Engineer: The target is an HPr family phosphocarrier protein from Alphaproteobacteria: MAAVTIQTGALGIKKKVLVTNARGLHARAAAKVVKLSEQFQCDITVRHGDQSASGKSMLDLLMLAATPGSEIEIEAHGADAVNAVDALAALVTRKFDEE

The starting nanobody, numbered sequentially along its chain, is: EVQLQASGGGFVQPGGSLRLSCAASGAISSNSVMGWFRQAPGKEREFVSAILRSDPTTHYYADSVKGRFTISRDNSKNTVYLQMNSLRAEDTATYYCAWGDPGPGSLTFDYWGQGTQVTVSS

Predicted structure:
């Protein structure tokens, strides 16, 4: 079979990350997620269990109830989706810059 | 020098589920990607999903399988899996496992397994 090359900008991407800050995905943390998500020109979805939220909606993010120890999934689709997922996962990993 | 063996195909009704497996052996690079393509008769082979070896928390998928297919891996078995849920007639195809290298903004697949048939029909 010949080699096949696929451009990642045409693909959806998912990344799982653990919420480890003391207060979880609370109002201030959710606001930081929204602010960061708005820098990207792609569809961003955050999932916790069976619940999903737009990464650009403060209310949706709060409804996820992602407490400390929760595993969330960041999904993006669009031209800058890889950058968006990487940036958002890093924000979660550094505990939303709290502490 | 990578060898791939795909399995798990079958016949299923619309709305059903199947899980494909792909075991890899041979010269395995630490910075590589495994994925799935599919090909229906008379159509071009199309990308389905991929997962990085260096960062297994990162997955790629085609828009056509968004929300229905999940790729995962078992490092202890050098095996990747494609969980296919909510299957539709248009998912009917031969599914091929592939191995390759990630690059800037791209994935390049050089090694291919034998296909496994997935048939979704009412």
């Amino acid at each position: 079979m010949a080699a096949v090359t696929i451009q990642t900008g045409a693909l959806g991407i998912k990344k799982k990350v653990l919420v480890t800050n003391a207060r979880g995905l609370h109002a201030r943390a959710a606001a930081k997620v929204v602010k960061l998500s708005e820098q990207f020109q792609c569809d961003i979805t955050v999932r916790h269990g069976d619940q999903s939220a737009s990464g650009k909606s403060m209310l949706d993010l709060l409804m996820l109830a992602a407490t400390p120890g929760s595993e969330i999934e960041i999904e993006a689709h669009g031209a800058d989706a890889v950058n968006a997922v990487d940036a958002l996962a890093a924000l979660v990993t550094r505990k939303f810059d709290e502490e | 020098e990578v060898q791939l063996q795909a399995s798990g195909g079958g016949f299923v009704q619309p709305g059903g589920s199947l899980r494909l497996s792909c075991a890899a052996s041979g010269a395995i690079s630490s910075n590589s990607v495994m994925g799935w393509f599919r090909q229906a008769p008379g159509k071009e082979r199309e990308f389905v999903s991929a997962i990085l070896r260096s960062d297994p928390t990162t997955h790629y998928y085609a828009d056509s399988v968004k929300g229905r297919f999940t790729i995962s891996r078992d490092n202890s078995k050098n095996t990747v899996y494609l969980q296919m849920n909510s299957l539709r007639a248009e998912d009917t195809a031969t599914y091929y496992c592939a191995w390759g290298d990630p690059g800037p903004g791209s994935l390049t697949f050089d090694y291919w397994g034998q296909g496994t048939q997935v048939t979704v029909s009412s």

How does it sit?

Analyst: Every structure and binding verdict here comes from computation, not experiment. The nanobody pairs backbone to backbone with two stretches of the target, CDR3 along V4 to T8, and CDR2 with framework Y61 along G12 to K16. Framework F37, F47, Y60 and W112 cover a patch formed by target M1, V4, I6, L11 and I13. Each mutant is compared with the reference, the best design so far.

Engineer: Take T57R+L107I. Binder T57 pairs with the backbone of target K16, and L107 pairs with target I6 and rests against T8. Which way does predicted affinity move?

Analyst: Downward, with no reliable pose. Arginine near the target's lysines, or a branched isoleucine crowding the backbone, could be responsible.

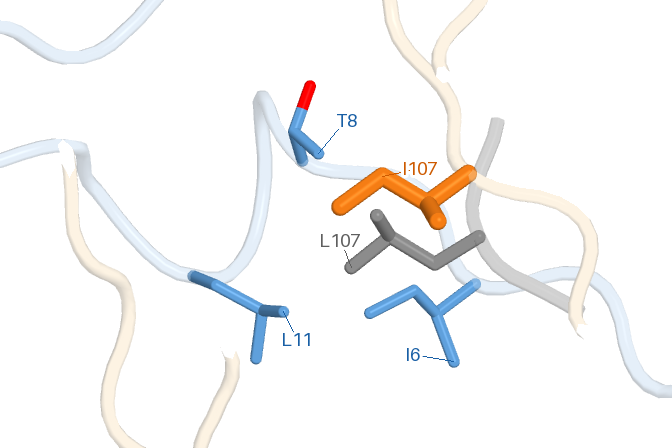
L107I beside target I6, T8 and L11, with the old side chain gray, the new one orange and target residues blue. In every panel, a dashed line is a polar contact in that particular model; the description keeps to bonds found in a majority of the models.

Engineer: In T58L+G105N+F109W, T58 lies against target I13, while G105 and F109 pair with target T8 and V4. Predicted gain, loss or neutral?

Analyst: Loss. The complex is too uncertain to read, though all three residues grow and may crowd the pairing.

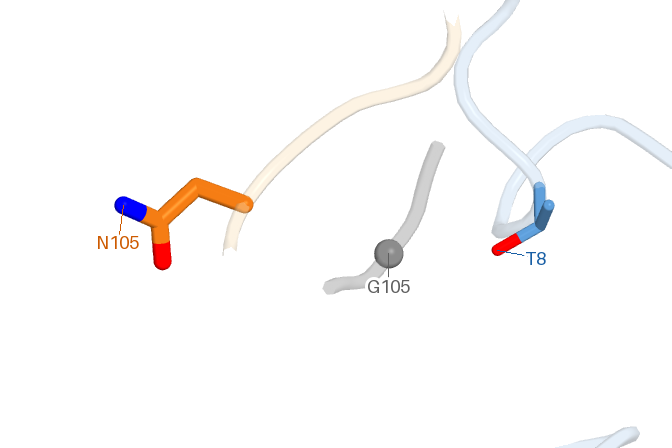
G105N near target T8, laid onto the reference pose.

Engineer: G105A+S106F+F109N changes those same partners of target T8 and V4, plus S106, which grazes target T5 to T8. Is it modelled as a weaker or stronger partner?

Analyst: Weaker, it appears, and without a settled pose. Asparagine at 109 may remove useful hydrophobic cover.

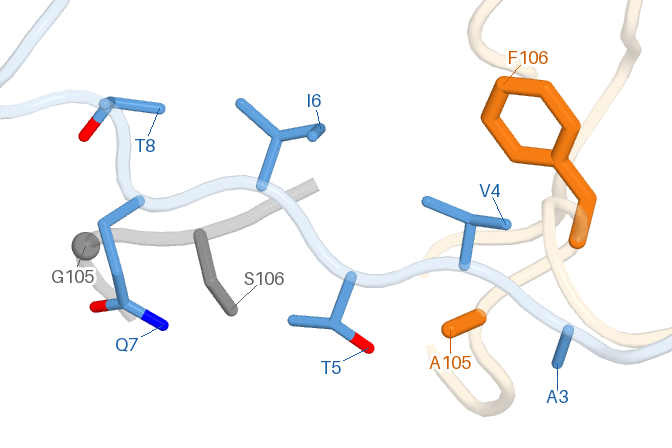
G105A+S106F along target A3 to T8, laid onto the reference pose.

Engineer: T57I+L107Y+F109L alters the residues paired with target K16, I6 and V4. Is it likely to harm predicted binding?

Analyst: Yes, likely harmful, and no convincing pose emerges. The new residues are all largely hydrophobic, so shape may matter too.

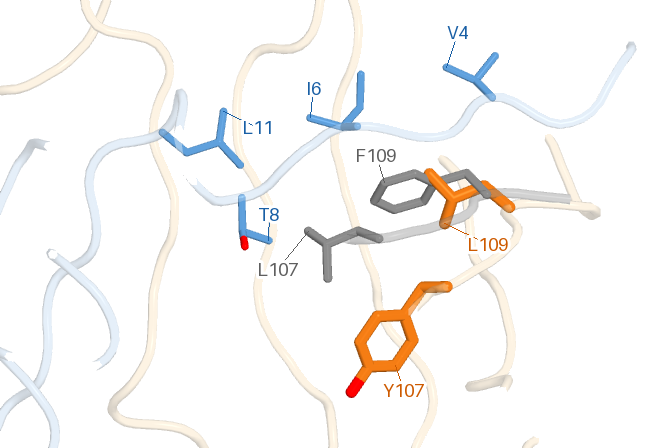
L107Y+F109L near target V4, I6, T8 and L11, laid onto the reference pose.

Engineer: For P56S+H59I+G105K, P56 has no lasting contact, H59 pairs with target K14, and G105 with target T8. Where does predicted affinity go?

Analyst: Sharply upward, making this the reference. The backbone bonds persist, S56 has no stable contact, and binder R45 leaves target M1, so contacts don't explain the gain. Isoleucine favors strands, and replacing glycine limits flexibility, which may steady the pairing.

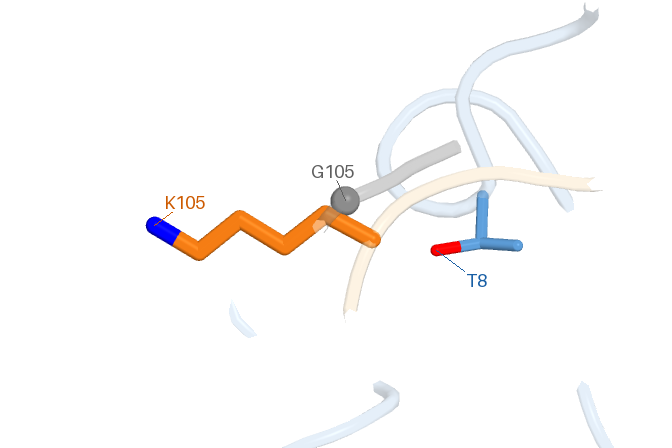
G105K beside target T8.

Engineer: Consider I59V+L107T+F109W. I59 pairs with target K14, L107 lies against target I6 and T8, and F109 pairs with target V4 and covers I6. How would you label its predicted binding?

Analyst: A large loss, with no dependable pose. Threonine may cover target I6 poorly, or tryptophan may be too big.

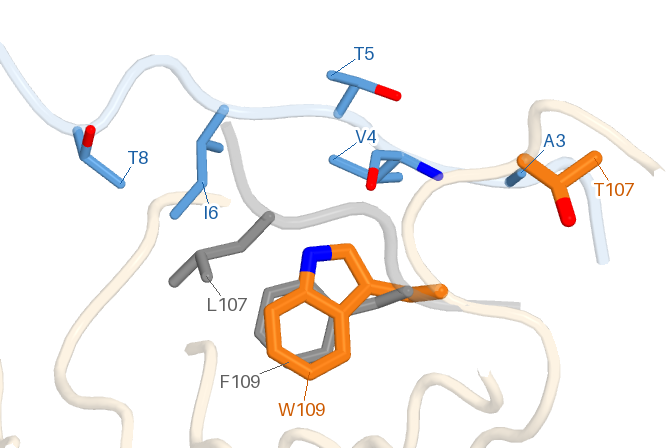
L107T+F109W near target A3 to I6 and T8, laid onto the reference pose.

Engineer: In T58R+K105R+L107I, the old residues meet target I13, T8, and I6 with T8, respectively. Weaker or stronger in the model?

Analyst: Weaker, it seems. R58 trades contact with target I13 for a salt bridge to target D86, R105 and I107 keep their contacts, and binder R45 and D110 reach target M1 and A3. An exposed salt bridge may not repay lost packing.

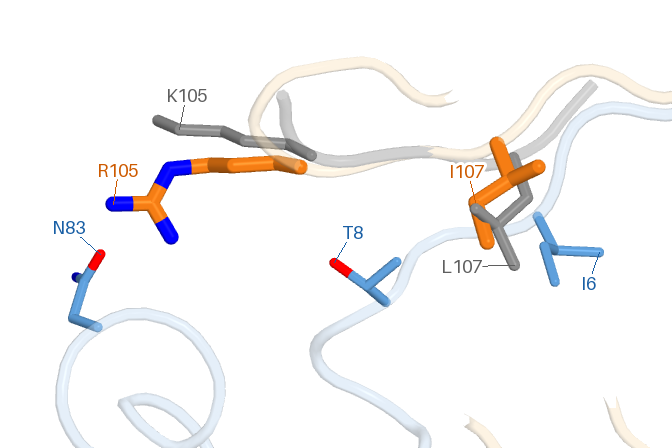
L107I+K105R near target I6, T8 and N83.

Engineer: With G103T+K105N+S106G, G103 has no regular partner, K105 bonds to target T8, and S106 brushes target T5 to T8. Is harm to binding expected?

Analyst: Yes, probably. T103 stays unengaged and N105 keeps the bonds. Binder R45 regains target M1, but Y61 loses its packing against target K14. Glycine at 106 might loosen CDR3.

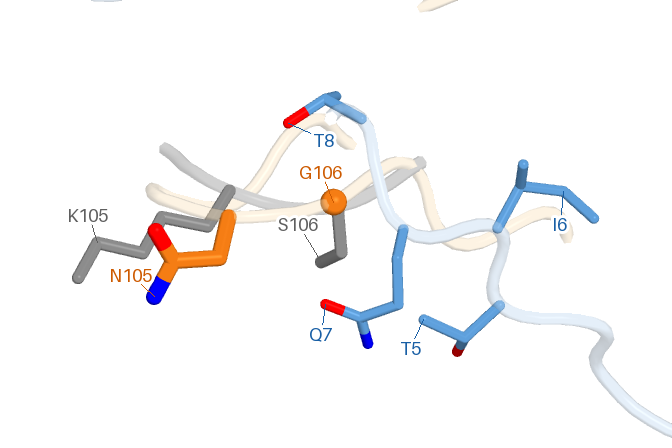
K105N+S106G along target T5 to T8.

Engineer: S106M+D110T changes residues that only skim the target, at T5 to T8 and at M1 and A3. Which way does computed affinity move?

Analyst: Upward, so it becomes the reference. M106 settles against target T5, while T110 remains peripheral. Binder P104's backbone bonds to target T8 and R45 meets target M1, though T57 loses its backbone pairing with target K16 and T108 its bond to target T5. Methionine's longer nonpolar chain plausibly helps, but its effect isn't isolated.

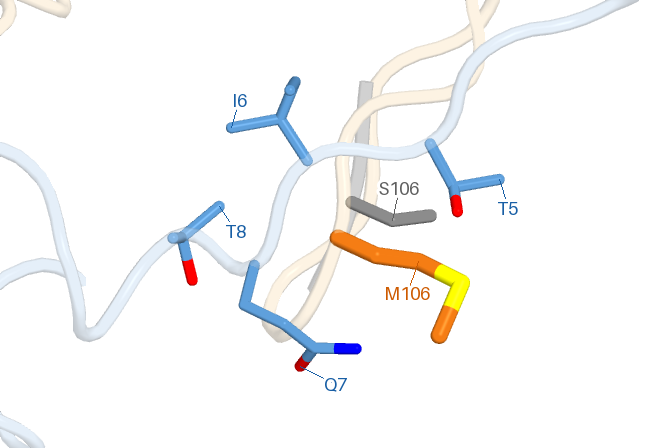
S106M along target T5 to T8.

Engineer: In N31V+S54D+T108E, N31 in CDR1 and S54 in CDR2 lack persistent contacts, and T108 grazes target A3 to T5. Predicted gain, loss or neutral?

Analyst: A large loss, with no trustworthy pose. Such marginal contacts offer no explanation.

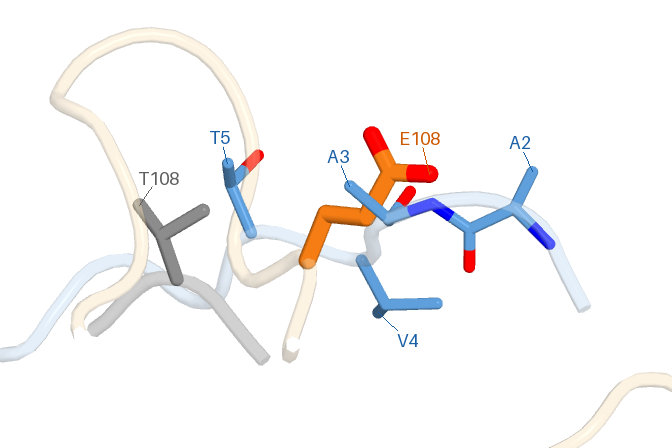
T108E near target A2 to T5, laid onto the reference pose.

Engineer: S56N+T58D+T108Y replaces residues lightly touching target K15, I13 to K15, and A3 to T5. A weaker or stronger predicted partner?

Analyst: Much weaker, apparently, and its placement is uncertain. Aspartate might suit the nonpolar target I13 poorly, though either other mutation could be the cause.

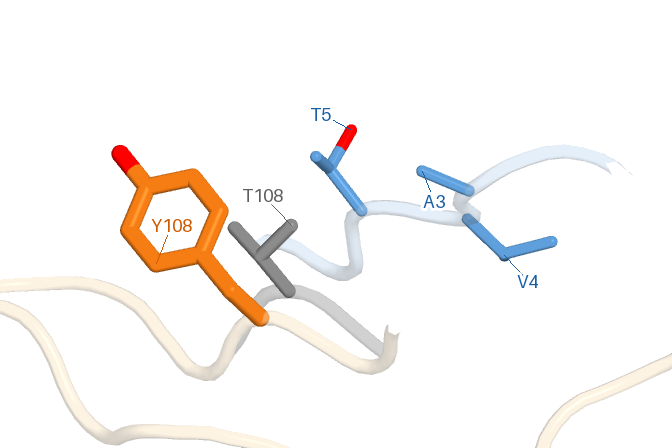
T108Y near target A3 to T5, laid onto the reference pose.

Engineer: For G103K+K105S+F109Y, G103 skims target T8, K105 bonds to it, and F109 pairs with target V4. Likely harmful to modelled binding?

Analyst: Yes, likely very harmful. S105 and Y109 keep the backbone bonds, and K103 makes no lasting contact. Binder T108 regains its bond to target T5, while T57 loses a hydrogen bond to target K16's backbone. These small shifts don't account for so large a drop.

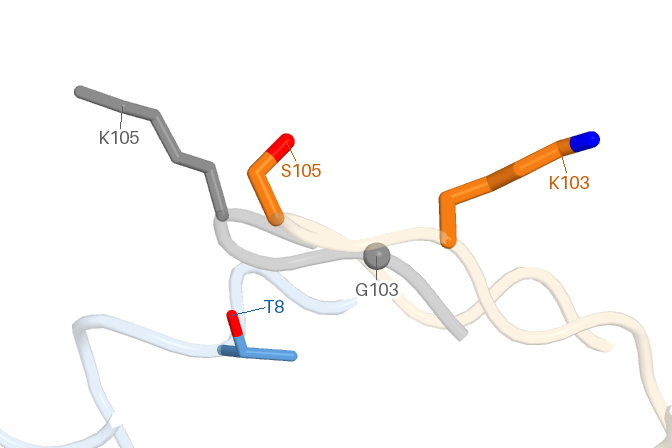
K105S+G103K near target T8.

Engineer: In T57V+I59R, T57 hydrogen-bonds to target K16's backbone, and I59 pairs with and rests on target K14. Where does predicted affinity go?

Analyst: Steeply downward, leaving no reliable pose. Valine lacks threonine's hydroxyl, and arginine may be repelled by target K14.

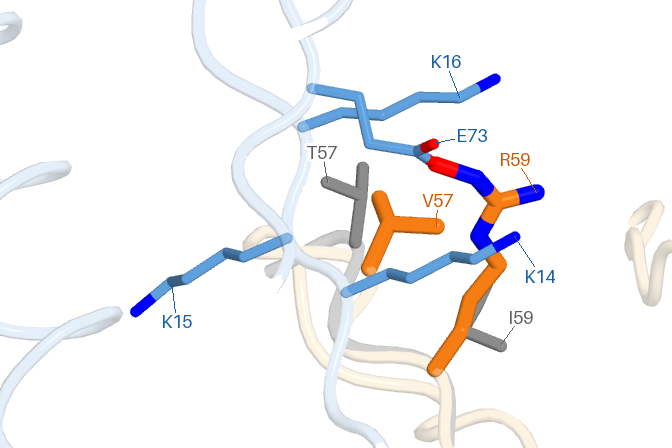
I59R+T57V near target K14 to K16 and E73, laid onto the reference pose.

Engineer: I59H+K105G+M106S restores starting residues at positions contacting target K14, T8 and T5. Gain, loss or neutral, as computed?

Analyst: A large loss. H59 and G105 keep the same contacts, but S106 only brushes the strand and P104 loses its bond to target T8. Binder T57 and T108 recover their original bonds without compensating. This supports I59, K105 and M106 as a group.

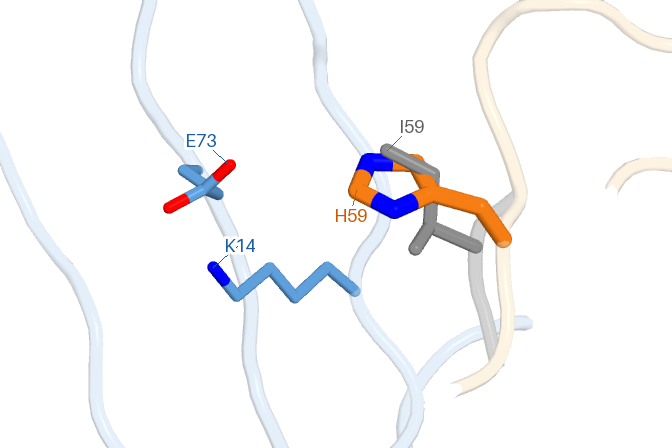
I59H near target K14 and E73.

Engineer: With S54D+P104A+T108E, S54 has no steady partner, P104's backbone bonds to target T8, and T108 grazes target A3 to T5. Weaker or stronger in prediction?

Analyst: Stronger, it appears, and this is now the reference. D54 stays unengaged, and A104 and E108 touch only lightly. Binder S56 and T58 now lean on target K15, and S56 pairs with target K16 as T57 lets go, so a better-seated CDR2 may explain it. S54D+T108E fared badly alongside N31V, so the accompanying mutation evidently matters.

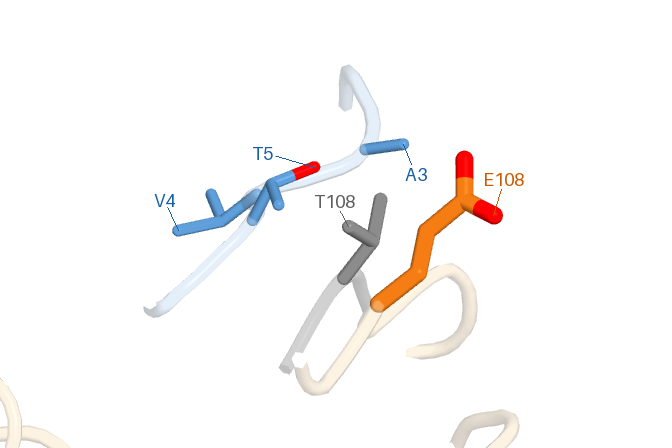
T108E near target A3 to T5.

Engineer: In T58F+L107F+T110A, T58 lies against target I13 and K15, L107 meets target I6 and T8, and T110 skims target M1 and A3. Is predicted binding likely to suffer?

Analyst: Yes, severely, and the pose is unresolved. The aromatic rings may be too bulky beside the paired strands.

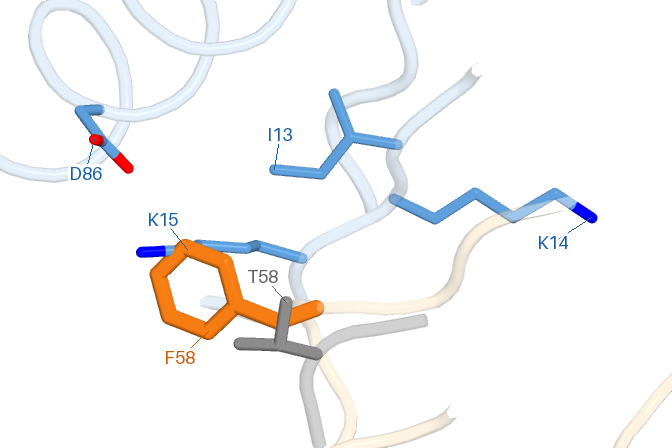
T58F near target I13 to K15 and D86, laid onto the reference pose.

Engineer: For S56E+L107I+F109L, S56 engages target K15 and K16, L107 target I6 and T8, and F109 target V4 and I6. Which way does expected affinity move?

Analyst: Far downward, without a credible pose. Glutamate looks suited to the lysines, but any benefit may be outweighed by reshaping the side chains around target I6.

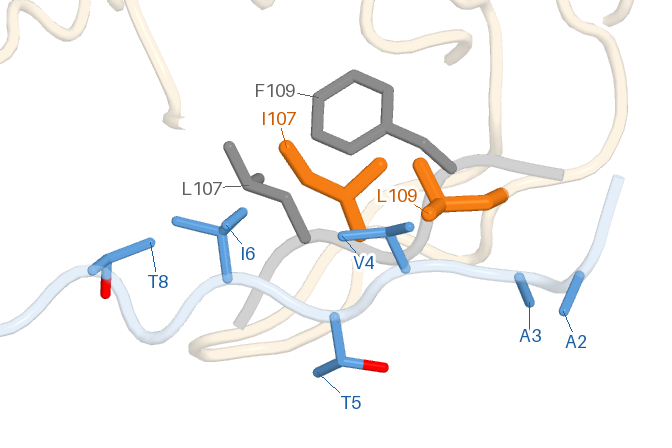
L107I+F109L along target A2 to I6 and T8, laid onto the reference pose.

Engineer: Which design is best overall, and what does this target want?

Analyst: The best carries S54D+P56S+H59I+P104A+G105K+S106M+T108E+D110T, and is predicted to bind far better than the start, with a confident interface: EVQLQASGGGFVQPGGSLRLSCAASGAISSNSVMGWFRQAPGKEREFVSAILRDDSTTIYYADSVKGRFTISRDNSKNTVYLQMNSLRAEDTATYYCAWGDPGAKMLEFTYWGQGTQVTVSS

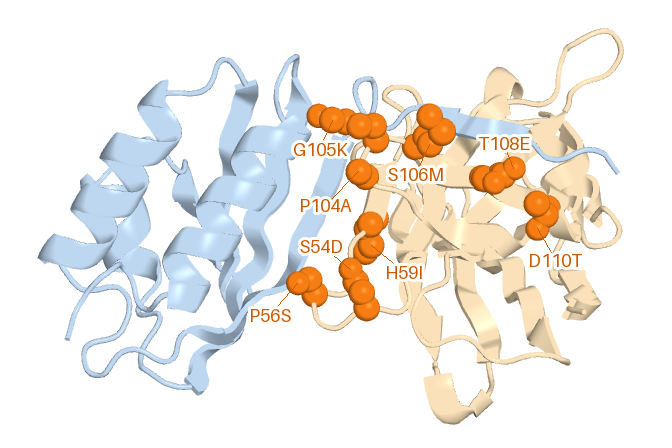
The final complex, with the target pale blue, the binder pale orange and side chains that differ from the start as orange spheres.

The predictions favor backbone pairing along both target stretches. Binder S56, I59 and Y61 pair with target K16, K14 and G12, while K105, L107 and F109 pair with target T8, I6 and V4. They also favor hydrophobic framework cover from F37, F47, Y60 and W112, with Y61 bonding to target E75, and D63 and K66 meeting target H77.

The preferred side chains are small and polar at 56 to 58, strand-forming isoleucine at 59, lysine at 105, long nonpolar methionine at 106, leucine at 107 and phenylalanine at 109. Avoid bulk or charge at 58, reshaping 107 or 109, and counting on a new salt bridge alone. Since mutations always come in groups here, each single-position preference remains an inference.